# Side-chain replacements in a nanobody against austinoid biosynthesis clusters protein S

A helical histidine, able both to pack against other rings and to form hydrogen bonds, distinguished the site examined on austinoid biosynthesis clusters protein S from *Penicillium brasilianum*. The binder was a 112-residue nanobody. All structures and binding changes came from computational prediction rather than measurement.

Target sequence: MSIRERLLATVSQYIAAYNEFDPSAMKTVRTPTCLSHGIAPTCKFTQSVEEHTRHMMLSRGVFRSVNASIVDDDTTVVDEVSRHVVVKVKIRCETTVGPYENEAIFIMAMDEEGALVDGIFQFLDTARFQQFQGRLDEAQESKN

Starting nanobody: EVQLVESGGGLVQAGGSLRLSCVASGIKLNTLFQAWYRQPPGNERDWVATIAVVDADYADSVKGRFTVSRDNAKNTLYLQMNSLEPEDTATYYCWDKYQDIWGQGTLVTVSS

Predicted starting complex, target first:
Amino acid sequence: MSIRERLLATVSQYIAAYNEFDPSAMKTVRTPTCLSHGIAPTCKFTQSVEEHTRHMMLSRGVFRSVNASIVDDDTTVVDEVSRHVVVKVKIRCETTVGPYENEAIFIMAMDEEGALVDGIFQFLDTARFQQFQGRLDEAQESKN
Amino acid sequence: EVQLVESGGGLVQAGGSLRLSCVASGIKLNTLFQAWYRQPPGNERDWVATIAVVDADYADSVKGRFTVSRDNAKNTLYLQMNSLEPEDTATYYCWDKYQDIWGQGTLVTVSS
């Protein structure tokens, strides 16, 4: 298997694990030192595997399911030398406040073997994220 | 400009209680993830508690004694600390996930 093929397979495995929405699945596709980043100015974060796991578990109070898929529109970039892949991802979630949809660019760095994700940078549509936050806020206000 | 400012630290006797506050400006805290961390003297920063939209989670060492909460009207995150012990002595920091920012910290000293 070429390094290009291995990198693309690792991305596919990551997306499959992402869609299982389960910390155990996500741990199988990342290195223990993997950092997950949000890089949009109004949705920034940096998380260790442990922090990401905690946030995923707590997110189950809102998110019922997650469905991410790679958008195949000629925007995929594979850099074999640095072991980075850039993919565009559509995301649909079923939540306690109805459907949530977004789209993001994932920039993914792999380990030396090209087998595990060692870093991920996510840039999403912050307008959609902010509208969703507003729906969550309104739902919380109604319960009080 | 986005800022988080902790307050409420101080000297307290073992067995006592203290409530820390973290006031945010430039963002709303109301819907997402914030956390409390602490750094004991001479040690690394340790996770204490995380609050999400619906639920919260706690480090084992503080479960049942500490409670994290949020007051949306005041845009303030709280940490209620009960049954304090000398091992809880640390500088306590609040953190907002989506701005990836930290407050300056507030010192809690628990004496025997």

Each variant was compared with the parent sequence, the best design at that point. Numbering ran sequentially along each chain, following no antibody scheme.

## p.Thr50Ser

Predicted binding under p.Thr50Ser was impaired. In the binder's second complementarity-determining region (CDR2), Thr50 had rested against target Leu58, whereas serine only grazed that residue and target Arg54. The missing methyl group had probably supplied useful nonpolar contact.

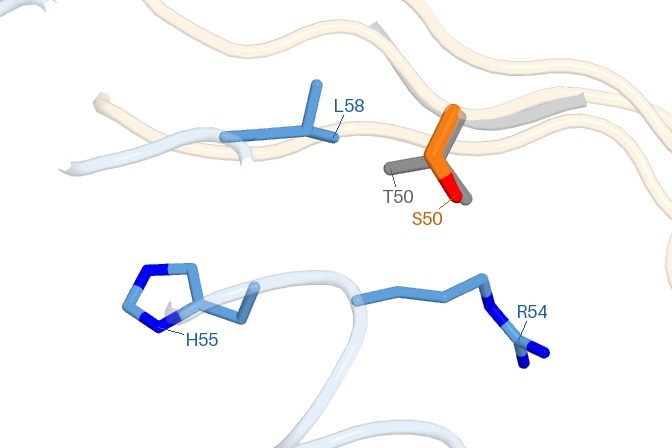
The p.Thr50Ser replacement (old side chain gray, new orange) beside target Arg54, His55 and Leu58 (blue). The close-ups each come from a single predicted structure, whose polar contacts are dashed; only those that persist from model to model count as bonds in the text.

## p.Thr50Val, p.Ala52Met and p.Tyr98Met

For p.Thr50Val, p.Ala52Met and p.Tyr98Met together, the computed verdict was a large loss. Binder Thr50 and Ala52 had met target Leu58, while Tyr98 in CDR3 had lain against target Cys43, Phe45 and Phe129. No reliable complex emerged, and no single replacement could be blamed.

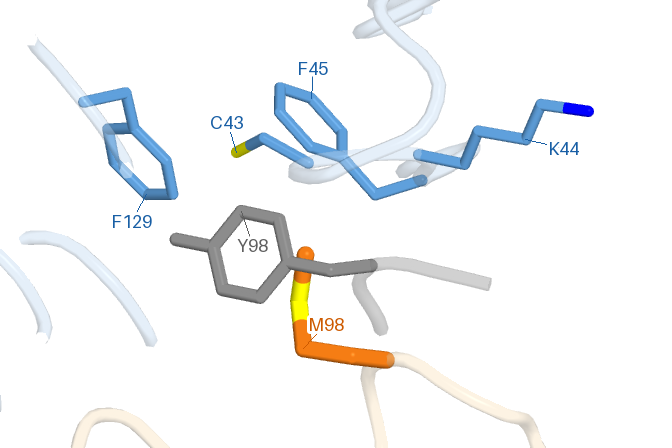
The p.Tyr98Met replacement beside target Cys43, Lys44, Phe45 and Phe129.

## p.Val53Tyr

Against the parent sequence, p.Val53Tyr roughly tied on predicted affinity and was not retained. This CDR2 position kept contact with target Val62 and exchanged target Gln140 for Ser59 and Leu136, suggesting room for a ring but little benefit from one.

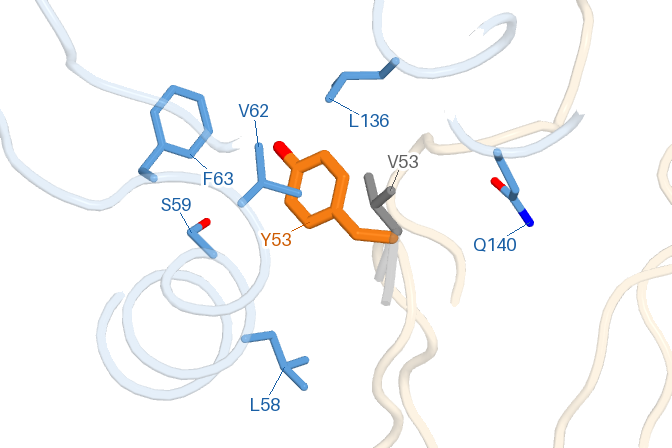
The p.Val53Tyr replacement among target Ser59, Val62, Leu136 and Gln140.

## p.Asn30Asp, p.Leu32Ser and p.Lys97Leu

The predicted outcome of p.Asn30Asp, p.Leu32Ser and p.Lys97Leu was a large loss of affinity. Binder Asn30 and Lys97 had hydrogen-bonded to target Asp137 and His55, respectively, and Leu32 had touched target Phe129 and Gln133. The variant could not be placed reliably; repulsion between aspartates or lost hydrophobic packing may have contributed.

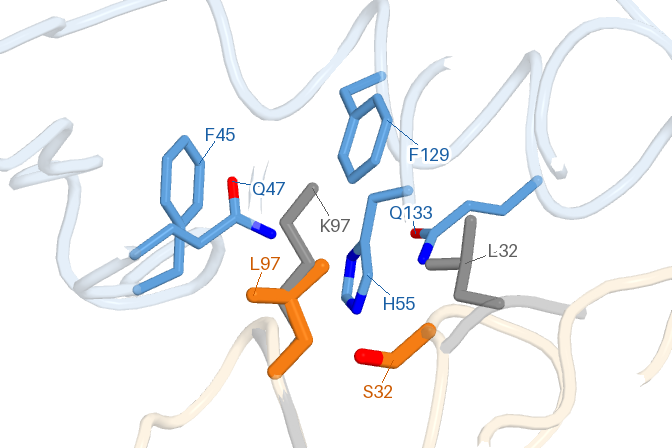
The p.Lys97Leu and p.Leu32Ser replacements, overlaid on the parent pose, near target Phe45, His55, Phe129 and Gln133.

## p.Asp55Asn, p.Tyr98Phe and p.Gln99Asn

With p.Asp55Asn, p.Tyr98Phe and p.Gln99Asn, the binder was predicted to hold the target far less firmly. Binder Asp55 and Gln99 had only skimmed the target, and position 98 surrendered just a hydroxyl. The old contacts did not explain why such conservative changes left no dependable binding arrangement.

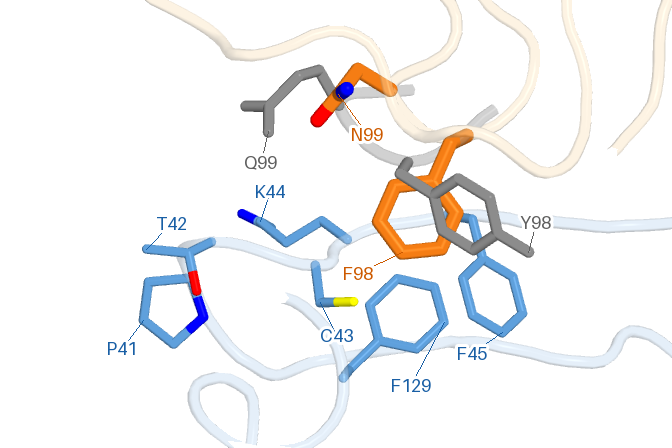
The p.Tyr98Phe and p.Gln99Asn replacements beside target Pro41 through Phe45 and Phe129.

## p.Tyr98Ala

Modelled binding under p.Tyr98Ala was severely impaired. Binder Tyr98 had combined ring packing with a backbone-to-backbone hydrogen bond to target Lys44. Alanine retained those backbone groups yet gave no credible complex, implying that side-chain bulk mattered here.

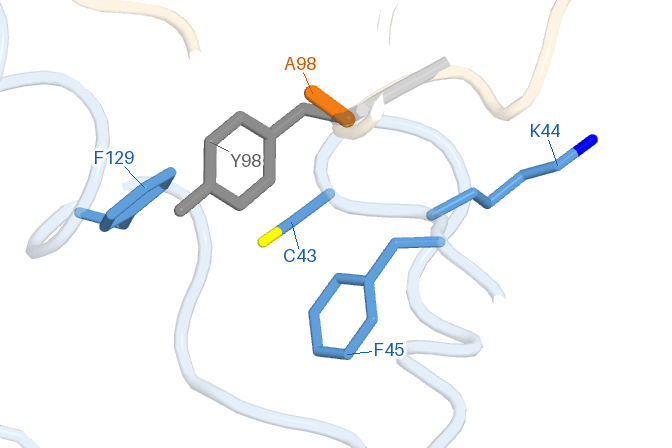
The p.Tyr98Ala replacement, overlaid on the parent pose, near target Cys43, Lys44, Phe45 and Phe129.

## p.Thr31Asp, p.Asp55Pro and p.Asp57Leu

Evaluation of p.Thr31Asp, p.Asp55Pro and p.Asp57Leu returned a large predicted loss. Binder Thr31 had contacted target Leu136 and Asp137, and binder Asp57 had met target Leu58. With the new geometry uncertain, charge repulsion at position 31 and proline's constraint on CDR2 remained only possible causes.

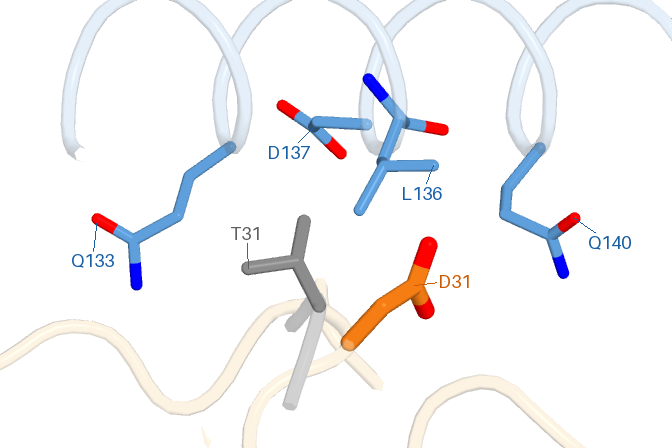
The p.Thr31Asp replacement, overlaid on the parent pose, near target Gln133, Leu136, Asp137 and Gln140.

## p.Ala52His

The p.Ala52His variant lost heavily to the parent sequence on predicted affinity. Binder Ala52 had sat against target Leu58, and histidine yielded no trustworthy placement. A space suited to a methyl group probably could not accommodate the larger, more polar ring.

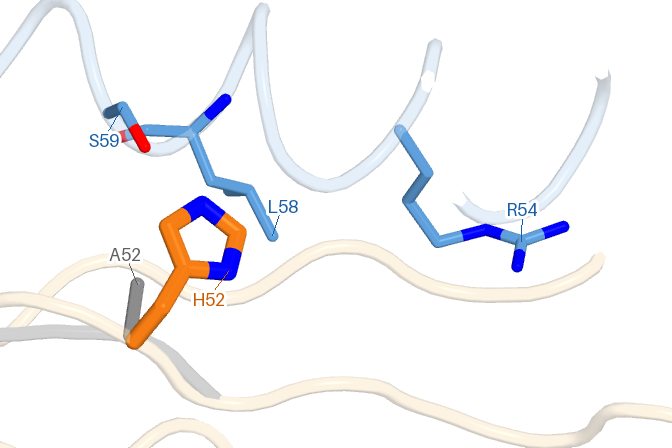
The p.Ala52His replacement, overlaid on the parent pose, near target Arg54, Leu58 and Ser59.

## p.Leu32Val and p.Asp55Glu

For p.Leu32Val with p.Asp55Glu, the prediction was a loss of affinity. In CDR1, Leu32 had packed against target Phe129 and Gln133, but valine merely brushed target Gln133 and Leu136. Binder position 55 stayed peripheral, making valine the likelier, though unproven, cause.

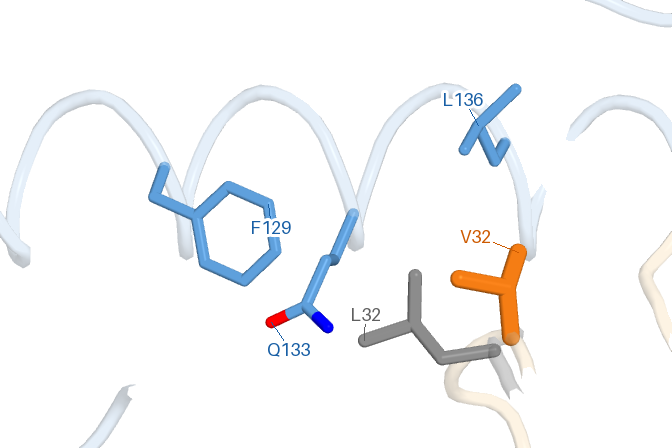
The p.Leu32Val replacement beside target Phe129, Gln133 and Leu136.

## p.Asn30Pro

With p.Asn30Pro, the modelled binder held the target about as firmly, and the parent sequence stood. Proline gave up the hydrogen bond to target Asp137. In possible compensation, the backbone of binder Thr31 bonded to that aspartate, and binder Lys28 formed a salt bridge with target Glu141.

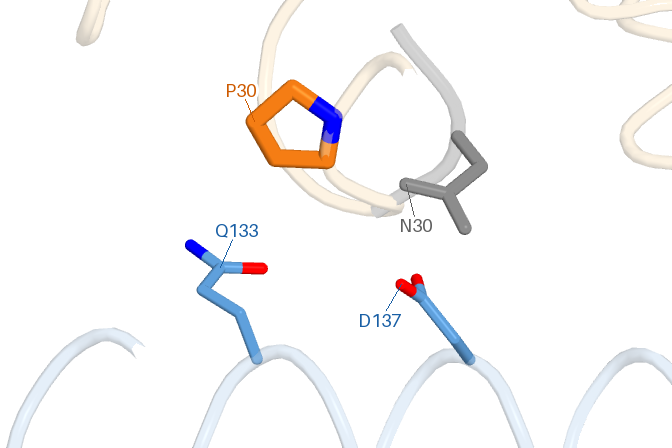
The p.Asn30Pro replacement beside target Gln133 and Asp137.

## p.Gln99Asn

Predicted binding under p.Gln99Asn was improved, and this variant became the parent sequence. The CDR3 glutamine had lightly touched target Pro41, Thr42 and Lys44; the shorter amide brushed only Lys44. Elsewhere, binder Leu32 took over from Thr31 against target Leu136. These small shifts did not clearly explain the gain.

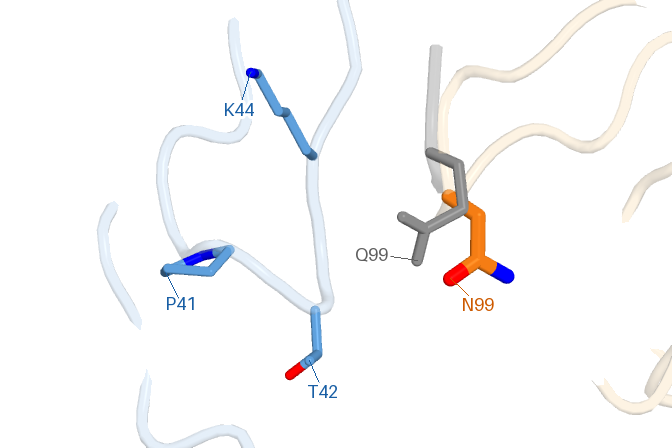
The p.Gln99Asn replacement beside target Pro41, Thr42 and Lys44.

## p.Leu32Ile

The computed verdict on p.Leu32Ile was a large loss. Binder Leu32 had reached target Phe129 and Leu136, whereas its isomer produced no convincing complex. Isoleucine, like valine, branches next to the backbone, so shape seemed to matter beyond hydrophobicity.

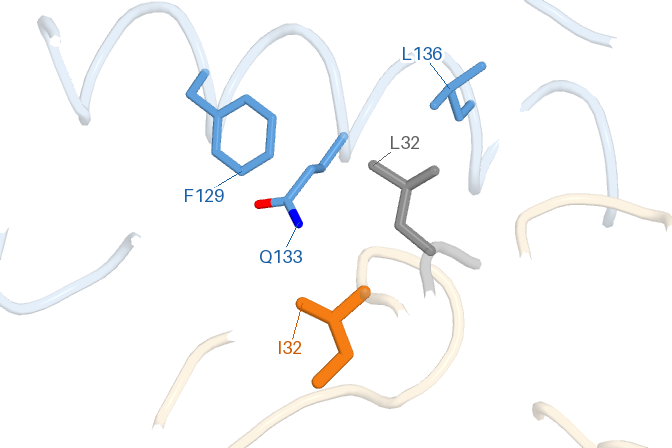
The p.Leu32Ile replacement, overlaid on the parent pose, near target Phe129, Gln133 and Leu136.

## p.Asn30Thr, p.Lys97Ile and p.Tyr98Phe

The variant combining p.Asn30Thr, p.Lys97Ile and p.Tyr98Phe won on predicted affinity, and all three were carried forward. Binder position 30 moved from target Asp137 to Gln133. Ile97 still touched target His55, without lysine's hydrogen bond or its contacts with target Phe45 and Gln47. Phe98 kept the backbone bond and the packing against both target phenylalanines.

Removing a charge from aromatic surroundings may have helped, but no replacement was isolated. Binder Phe98 and Asn99 had earlier shared in a large loss, suggesting that their companions mattered.

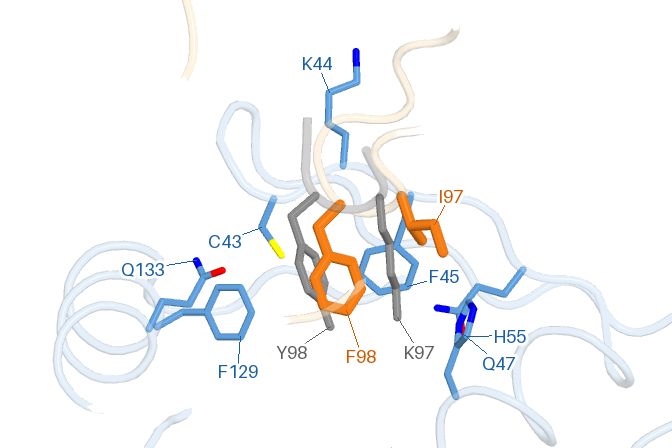
The p.Tyr98Phe and p.Lys97Ile replacements among target Lys44, Phe45, Gln47, His55 and Phe129.

## p.Asp55Glu and p.Ile97Phe

The predicted outcome of p.Asp55Glu with p.Ile97Phe was a gain of affinity, and both entered the parent sequence. Binder Phe97 spanned target Phe45, Gln47 and His55, where isoleucine had reached only the histidine, while Glu55 remained marginal. Broader aromatic packing was a plausible but unisolated cause, although binder Leu32 and Phe33 both lost some contact.

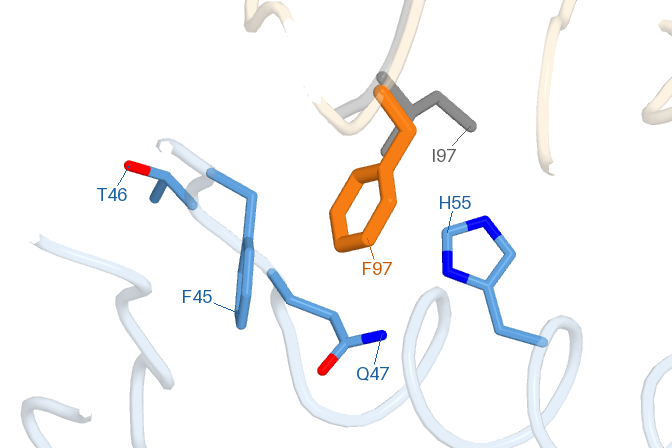
The p.Ile97Phe replacement beside target Phe45, Thr46, Gln47 and His55.

## p.Phe98Ile

With p.Phe98Ile, the binder was expected to hold the target less firmly. Isoleucine preserved the backbone bond to target Lys44 and contact with target Cys43 and Phe129, but lost target Phe45. A flat ring apparently covered this patch better than a branched chain.

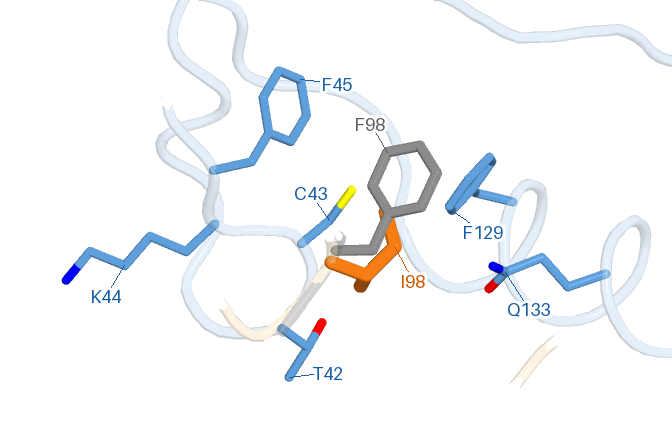
The p.Phe98Ile replacement among target Cys43, Lys44, Phe45 and Phe129.

## p.Thr30Asn and p.Gln34Leu

Computed binding under p.Thr30Asn and p.Gln34Leu was roughly preserved, and neither was kept. Binder position 30 loosened against target Gln133, position 34 made no persistent contact before or after, and binder Leu32 regained target Phe129. These shifts may have cancelled out.

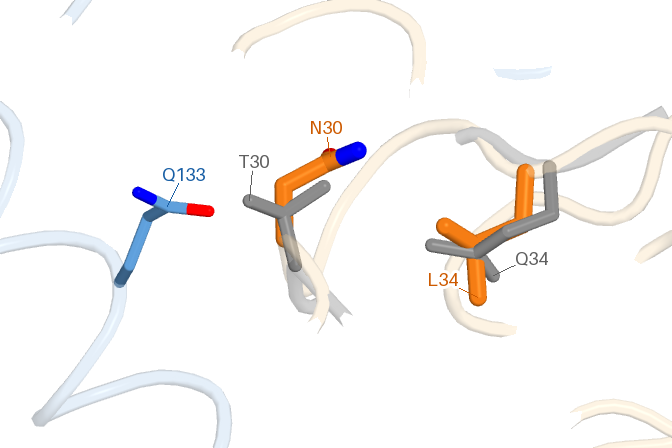
The p.Thr30Asn and p.Gln34Leu replacements with target Gln133.

## p.Phe33Val, p.Val53Leu and p.Phe98Tyr

Evaluation of p.Phe33Val, p.Val53Leu and p.Phe98Tyr gave a large predicted loss. Binder Phe33 had leaned on target His55, and Val53 on target Val62; the variant's contacts could not be established. Because tyrosine had been tolerated at positions 53 and 98, removal of the Phe33 ring was a reasonable, unconfirmed suspect.

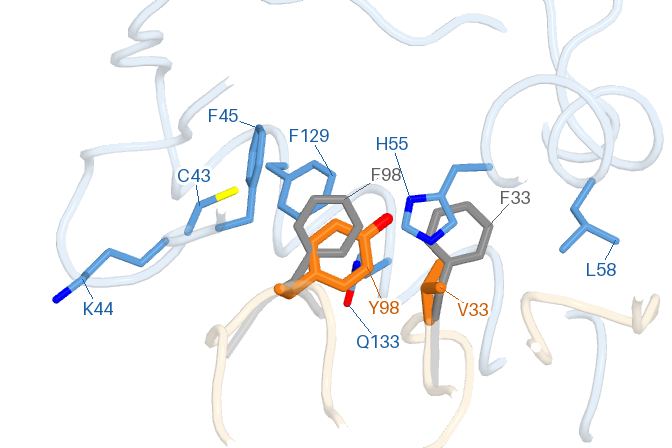
The p.Phe98Tyr and p.Phe33Val replacements, overlaid on the parent pose, near target Phe45, His55, Leu58 and Phe129.

## The resulting design and the target's preferences

The best design carried p.Asn30Thr, p.Asp55Glu, p.Lys97Phe, p.Tyr98Phe and p.Gln99Asn. Its interface was modelled with confidence, and its predicted binding far surpassed that of the starting nanobody.

Final sequence: EVQLVESGGGLVQAGGSLRLSCVASGIKLTTLFQAWYRQPPGNERDWVATIAVVEADYADSVKGRFTVSRDNAKNTLYLQMNSLEPEDTATYYCWDFFNDIWGQGTLVTVSS

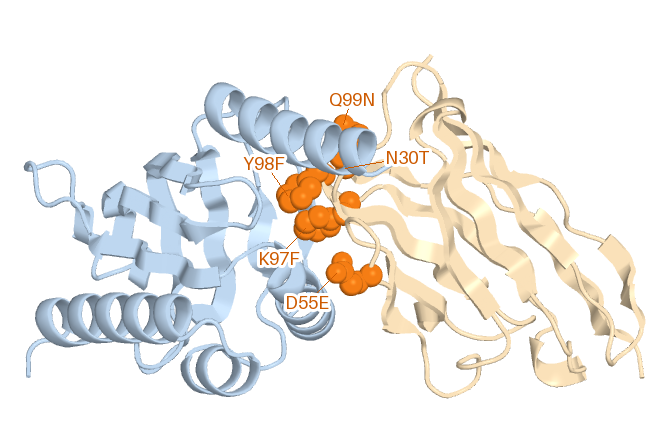
The final complex, with the target pale blue, the binder pale orange and side chains differing from the start as orange spheres.

The predictions favored an aromatic core: binder Phe97 and Phe33 against target His55, and a ring at position 98 against target Phe45 and Phe129, its backbone bonded to target Lys44. Around this core they favored leucine at binder position 32, threonine at 50, a small residue at 52 and asparagine at 99. Framework Tyr37 and Trp47 extended the interface to target Glu51 and Arg54, and binder Lys28 paired with target Asp137.

Binder positions 30 and 53 tolerated some variation. The predictions disfavored branching next to the backbone at 32, trimming to serine at 50, bulk at 52 and removal of the ring at 98.